The target was small ribosomal subunit protein bS6 from the Microgenomates group.

Target sequence: MKLVKNSSQRDYEVTYLLTGDLLDAEVAKIRKEITDLVTKLKGKVVEEQDWERKLLAYKIRHLGKAHQEAIFTHLIVQLAPEKVRKLNKELDLHRQIMRHLIVQKEAGEAVEKKESETKKNIKKEESKK

Starting nanobody, numbered sequentially: QVQLVESGGGSVQAGGSLRLSCAASGRTDSINTMAWFRQAPGKERENVAVIWLGLGATYYAESVKGRFTISRDNAKNTVYLQMNSLKPEDTAVYYCAASQSTTPRGYLISAYDYWGQGTQVTVSS

The two are predicted to dock like this:
């Protein structure tokens, strides 16, 4: 990983899990929404990887329902650190996103994440790391 | 640096069980993915299971689905591989691996920068 020449932007890994019951068209729509959000925040999507539905180690409860499978999307984005909070808030509020994690690539440090459970998500929308 | 130490290997008859442990030490706060790989003599090292620690998701190779379970200790930097219904084909050196990345390609050897020394598992018929 390398720093962008513009020192106001950093490389981040953004990984999010969608509920496993979504249709392919719904998944595609959500993925576009998230990449459009990155662009709206003046960031750039460097890479996007899709992955098959994966069996979870433990059930994730999301909006009152337990899920055994999730659909992964992994992005590498270039984004100003001050914009990460806004991205995190939007992912936290998305009904179809059960979990997400934002990691700064060079540091390898988790800076923002979403816990399942609606109550926890609301309480954590302002946190950052 | 991160150091990984495997334990729990040994010999067992077919149908038996073993539990492997991988203890991580050092700069473990930056580890986001851990995995088990194995390598039988004369064969390439292959992925067995992956756990994405912050996301709580897992992946299993087809040959071990339903028999092996990867898990973590919430209080420790330790990942386990519970291996049930062992077969002679499971005989291999088992390696623990760790990465700072959360990439879904966590089943690839190239996804991991840190590796343990390996622990031998031998399953006799």
């Amino acid at each position: 990983m390398k720093l962008v020449k513009n020192s106001s932007q950093r490389d981040y890994e953004v990984t999010y899990l969608l509920t496993g019951d979504l249709l392919d068209a719904e998944v595609a729509k959500i993925r576009k929404e998230i990449t459009d959000l990155v662009t709206k925040l003046k960031g750039k999507v460097v890479e996007e990887q899709d992955w098959e539905r994966k069996l979870l180690a433990y059930k994730i409860r999301h909006l009152g329902k337990a899920h055994q499978e999730a659909i992964f999307t992994h992005l590498i984005v270039q984004l100003a650190p001050e914009k990460v909070r806004k991205l995190n808030k939007e992912l936290d509020l998305h009904r179809q996103i059960m979990r997400h994690l934002i990691v700064q690539k060079e540091a390898g440090e988790a800076v923002e994440k979403k816990e399942s459970e609606t109550k926890k998500n609301i309480k954590k929308e302002e946190s950052k790391k | 640096q991160v150091q990984l130490v495997e334990s729990g290997g040994g010999s067992v008859q077919a149908g038996g069980s073993l539990r492997l442990s991988c203890a991580a030490s050092g700069r473990t706060d930056s580890i986001n993915t851990m995995a088990w790989f194995r390598q039988a003599p004369g064969k390439e090292r292959e992925n067995v299971a992956v756990i994405w620690l912050g996301l709580g998701a897992t992946y299993y190779a087809e040959s071990v689905k339903g028999r092996f379970t990867i898990s973590r200790d919430n209080a420790k930097n330790t990942v386990y591989l519970q291996m049930n219904s062992l077969k002679p084909e499971d005989t291999a050196v088992y390696y623990c691996a760790a990465s700072q990345s959360t990439t879904p390609r966590g089943y690839l050897i190239s996804a991991y920068d840190y590796w343990g020394q390996g622990t031998q598992v031998t399953v006799s018929s």

All structures and binding outcomes here were computed, and none came from an assay.

The first trial changed the binder's arginine 27 to tryptophan, glycine 56 to valine, threonine 58 to tyrosine and threonine 103 to histidine. Thr58 had rested on target Ala57, while the others made marginal contacts at most. The predicted interface was worse than the starting design's. Tyr58 reached target Tyr58, but the binder shifted and its Leu55 lost a backbone hydrogen bond to target Arg99, perhaps because valine stiffened the loop beside it.

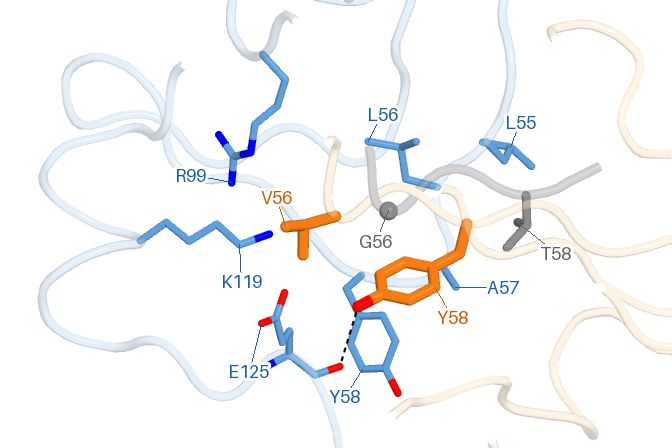
Threonine 58 to tyrosine and glycine 56 to valine, with old side chains gray, new ones orange and target residues, including Ala57, Tyr58 and Arg99, blue. Only one of the repeated predictions is pictured each time, with dashes for its possible hydrogen bonds; some don't hold up in repeat predictions, and the text doesn't count them.

Trial 2 changed asparagine 32 to leucine, threonine 102 to glycine, proline 104 to leucine and tyrosine 107 to glycine. The originals had hydrogen-bonded to target Gly108, Glu13, Thr15 and Trp51, with Tyr107 leaning on Trp51. All told, the variant was predicted to bind far more weakly. No reliable placement emerged, plausibly because so many anchors changed together.

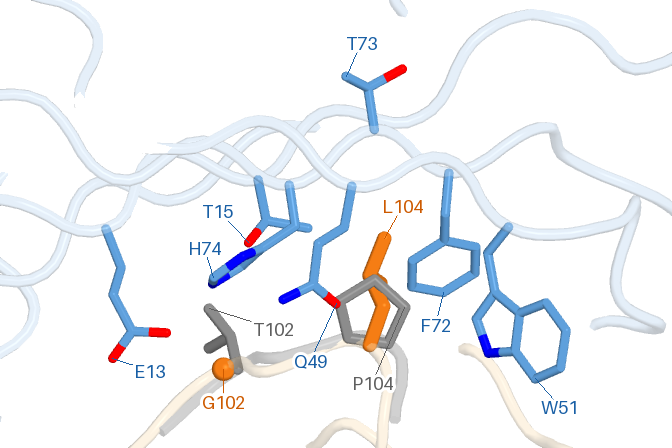
Proline 104 to leucine and threonine 102 to glycine, overlaid on the earlier pose near target Glu13, Thr15 and Trp51.

Trial 3 changed serine 30 to aspartate, asparagine 32 to arginine, proline 104 to glycine and tyrosine 107 to phenylalanine. The first two had sat by target Gly108, the others against Trp51. Predicted affinity fell far below the running best's. The binding mode was uncertain; glycine may have loosened CDR3.

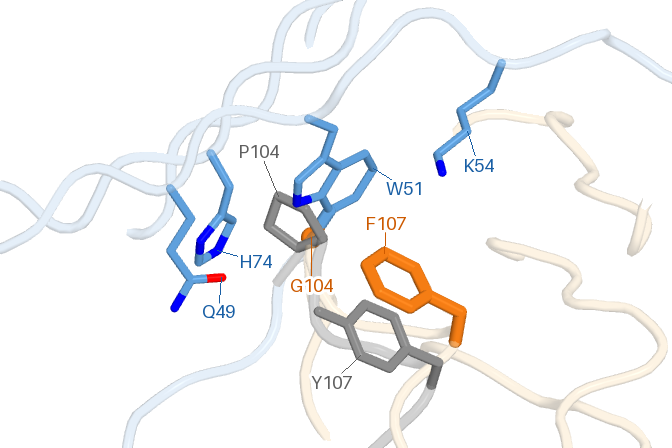
Proline 104 to glycine and tyrosine 107 to phenylalanine near target Trp51 and His74.

Trial 4 changed alanine 57 to phenylalanine and serine 101 to leucine, at contacts with target Phe72 and Glu13 respectively. The modelled interface was much worse, with no dependable pose. Phenylalanine may have been too bulky, and leucine could not supply serine's hydrogen bond.

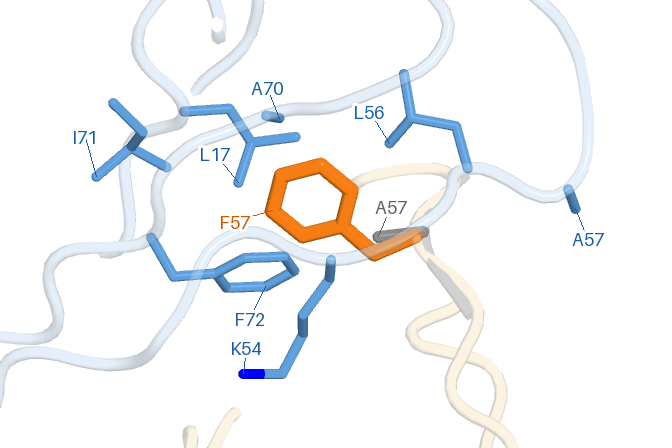
Alanine 57 to phenylalanine, overlaid on the earlier pose near target Leu17 and Phe72.

Trial 5 changed leucine 55 to isoleucine and threonine 103 to lysine. Leu55 had nestled among target Thr15, Leu17, Arg99, His100 and Leu101, while Thr103 only grazed the surface. The variant was expected to bind far more weakly and could not be placed reliably. Isoleucine's branching may have fitted poorly, though lysine could also have been responsible.

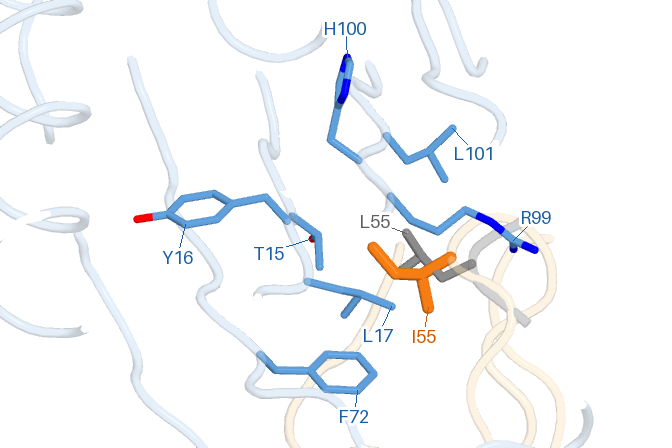
Leucine 55 to isoleucine, overlaid on the earlier pose near target Leu17, Arg99 and Leu101.

Trial 6 changed arginine 105 to lysine and tyrosine 107 to isoleucine, which had touched target Gln49 and Trp51 respectively. Predicted affinity decreased. Lysine still lay against Gln49 but lacked arginine's hydrogen bond, and isoleucine made no lasting contact. Either loss could have mattered.

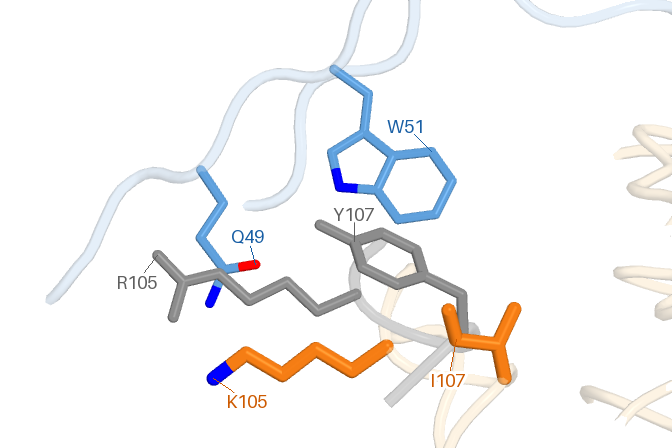
Arginine 105 to lysine and tyrosine 107 to isoleucine beside target Gln49 and Trp51.

Trial 7 changed alanine 57 to glycine and arginine 105 to serine, at the contacts with target Phe72 and Gln49. The computed interface was far worse than the running best's, and its geometry was uncertain. Both shortened side chains probably gave up useful packing.

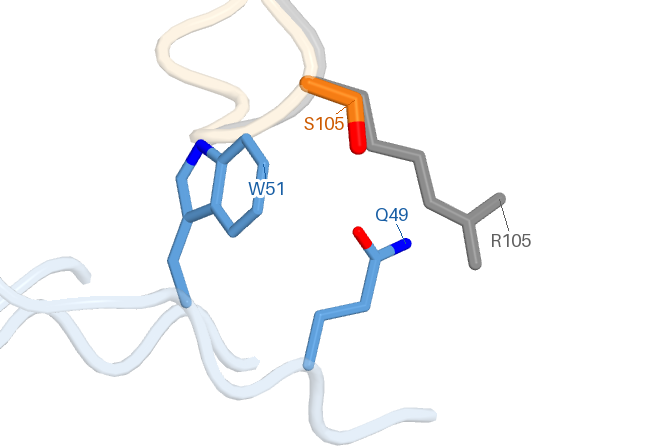
Arginine 105 to serine, overlaid on the earlier pose near target Gln49 and Trp51.

Trial 8 changed asparagine 32 to tyrosine, alanine 57 to valine, threonine 58 to leucine and isoleucine 109 to proline. The first three had touched target Gly108, Phe72 and Ala57 respectively; Ile109 had no regular partner. Overall, the variant was predicted to bind more strongly, and it became the running best with all four mutations.

In a shifted pose, Tyr32 covered target Leu101, Val103 and Gly108 through Ala110, hydrogen-bonding to the backbone of Gly108 and Ala110. Val57 stayed on target Phe72, while Leu58 packed against target Ala57, Tyr58 and Glu126 and formed a backbone bond with Ala57. Pro109 remained out of contact. Broader packing probably outweighed the binder's lost contacts with Trp51, though no mutation was tested alone.

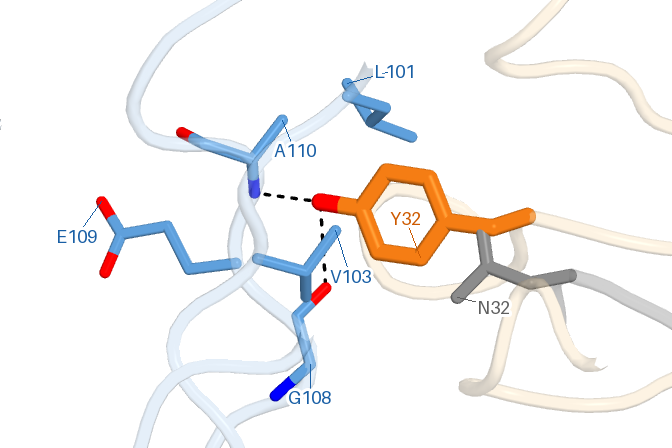
Asparagine 32 to tyrosine beside target Leu101, Val103, Gly108 and Ala110.

Trial 9 changed glycine 54 to alanine and leucine 58 to glutamate. Gly54 had skimmed target Leu101, and Leu58 had held the target's Ala57 loop. Predicted affinity dropped sharply. Ala54 reached Leu101, but Glu58 only brushed Ala57, and binder Tyr32 left Gly108 and Glu109. A negative charge may have suited that loop and nearby target Glu126 poorly.

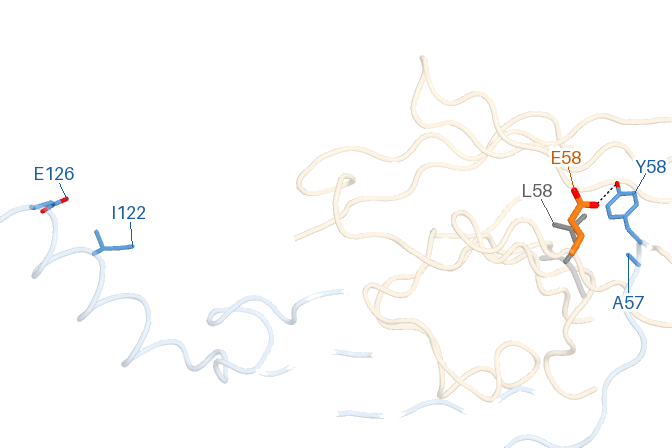
Leucine 58 to glutamate near target Ala57, Tyr58 and Glu126.

Trial 10 changed leucine 58 to asparagine, at the same loop, and threonine 102 to leucine, whose hydroxyl had bonded to target Glu13 and Thr15. The predicted interface was worse. Both positions kept their backbone bonds, but Asn58 lost its packing, and Leu102 traded side-chain hydrogen bonds for contact with target Leu101. Polar and greasy groups apparently suited the opposite sites.

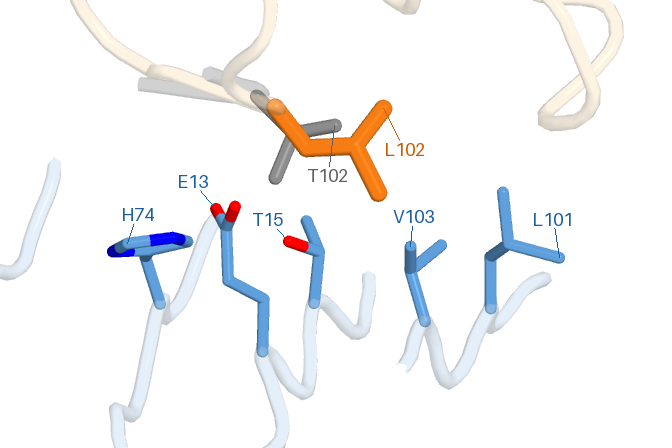
Threonine 102 to leucine near target Glu13, Thr15 and Leu101, with the old binder overlaid on the new pose.

Trial 11 changed leucine 55 to phenylalanine, leucine 58 to asparagine, threonine 102 to serine and proline 104 to leucine. These had engaged the target around Leu17, Ala57, Glu13 and Phe72 respectively. All told, predicted binding was far weaker. No trustworthy pose remained to separate the effects, though phenylalanine may have overfilled leucine's site.

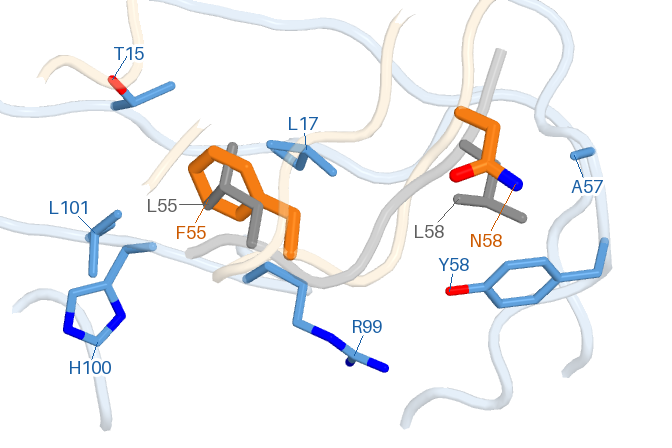
Leucine 55 to phenylalanine and leucine 58 to asparagine near target Leu17, Ala57 and Leu101.

Trial 12 changed arginine 27 to tryptophan and leucine 55 to aspartate. Arg27 had grazed target Ala107, while Leu55 had filled the patch by Leu17 and Leu101. Computed affinity decreased greatly, and placement was unreliable. Burying a charge against those leucines was probably costly.

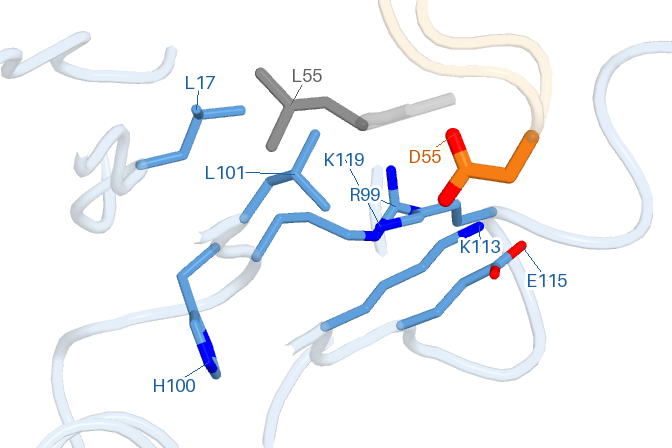
Leucine 55 to aspartate, overlaid on the earlier pose near target Leu17, Arg99 and Leu101.

Trial 13 changed tyrosine 32 to lysine and glutamine 100 to arginine. Tyr32 had spanned target Leu101, Val103 and the Gly108 stretch, while Gln100 lightly touched Glu13 and Val103. The modelled interface was worse than the running best's. Arg100 gained a salt bridge to target Glu109, but Lys32 kept only Val103 and binder Val57 left Phe72. The charge pair seemingly could not repay the lost packing.

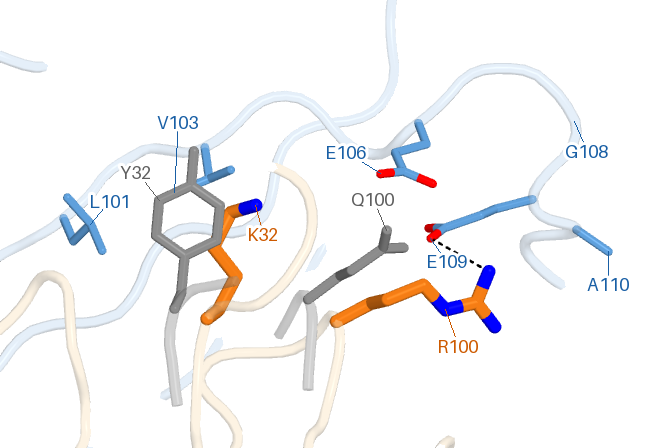
Tyrosine 32 to lysine and glutamine 100 to arginine near target Val103 and Glu109.

Trial 14 changed glycine 54 to leucine, beside target Leu101, and serine 101 to proline, at the hydrogen bond to target Glu13. The variant was predicted to bind far more weakly. Leu54 packed on Leu101, but Pro101 lost that bond, and binder Gly56 and Leu58 lost backbone bonds as the pose moved. Proline's lack of a donor offered one explanation.

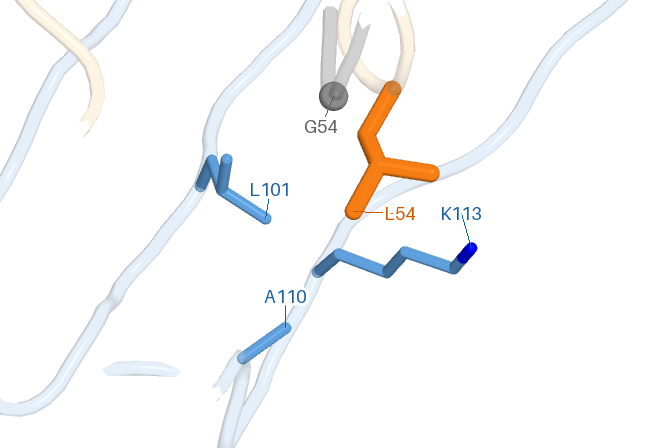
Glycine 54 to leucine near target Leu101, Ala110 and Lys113.

Trial 15 changed tryptophan 52 to leucine, leucine 58 to phenylalanine, serine 101 to threonine and threonine 103 to serine. The first pair had packed on target Lys54, Phe72 and the Ala57 loop; the second had hydrogen-bonded to Glu13 and Gln49. Predicted affinity decreased. Thr101 kept its bond, but Leu52 lost Lys54, Phe58 lost Glu126, and Ser103 swapped Gln49 for His74. Binder Tyr32 also left Gly108 and Glu109, so several losses may have added up.

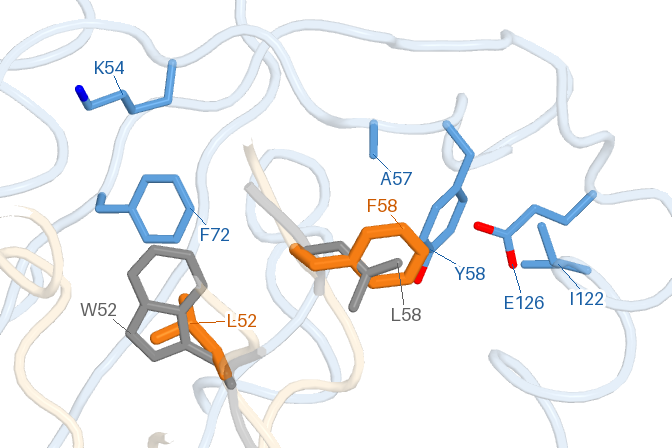
Leucine 58 to phenylalanine and tryptophan 52 to leucine near target Lys54, Tyr58 and Phe72.

Trial 16 changed glycine 54 to glutamate and proline 104 to arginine. Gly54 had skimmed target Leu101, while Pro104 had packed on Phe72 and His74 and bonded to Lys54 through its backbone. The predicted interface was better than the running best's, and both mutations were kept.

Arg104 formed a salt bridge with target Glu52, hydrogen-bonded to Gln49 and Asp50, and lay along Trp51 and Phe72. Glu54 packed on Leu101, as alanine and leucine had in variants that fared badly. Arginine's long, positive side chain on this acidic, aromatic patch was thus the likelier contributor, though it was never isolated.

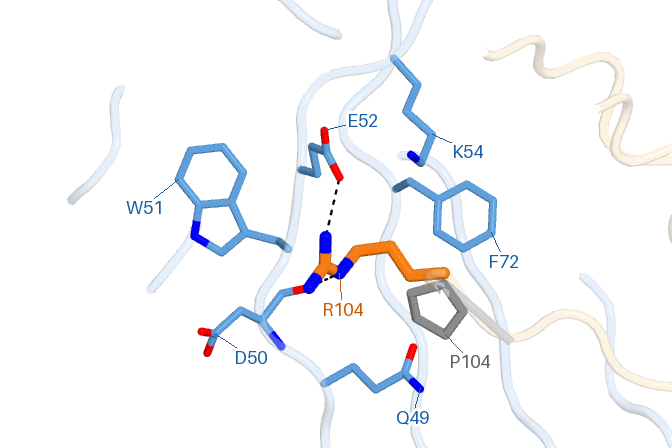
Proline 104 to arginine near target Asp50, Trp51 and Glu52, with the old binder overlaid on the new pose.

That variant was the overall best, with a confidently modelled interface and far better predicted binding than the start. It carried Tyr32, Glu54, Val57, Leu58, Arg104 and Pro109.

Final sequence: QVQLVESGGGSVQAGGSLRLSCAASGRTDSIYTMAWFRQAPGKERENVAVIWLELGVLYYAESVKGRFTISRDNAKNTVYLQMNSLKPEDTAVYYCAASQSTTRRGYLPSAYDYWGQGTQVTVSS

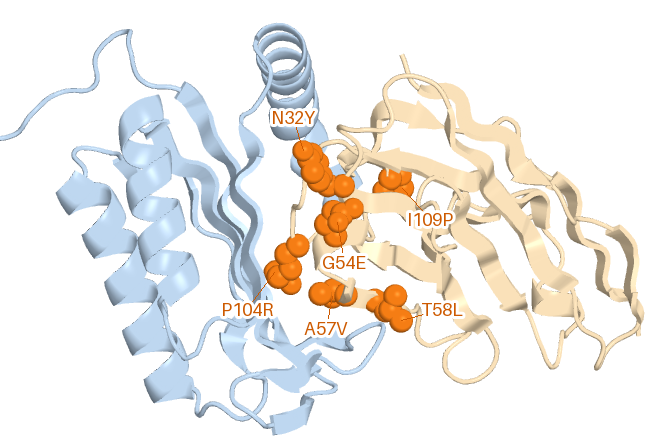
The final complex, with the target pale blue, the binder pale orange and side chains that differ from the start as orange spheres.

The predictions favored a hydrophobic CDR2, with Leu55 against target Leu17 and Leu101, Trp52 and Val57 on target Phe72, and Leu58 on target Ala57. In CDR3 they favored small hydroxyl side chains at 101 to 103 for target Glu13, Thr15 and Gln49, and arginine at 104 for target Glu52. Tyrosine was preferred at binder position 32, although it finally held only target Val103. With the caveat that mutations always came in groups, the predictions argued against replacing binder Leu55, putting glutamate or asparagine at 58, or removing the hydroxyls at 101 and 102.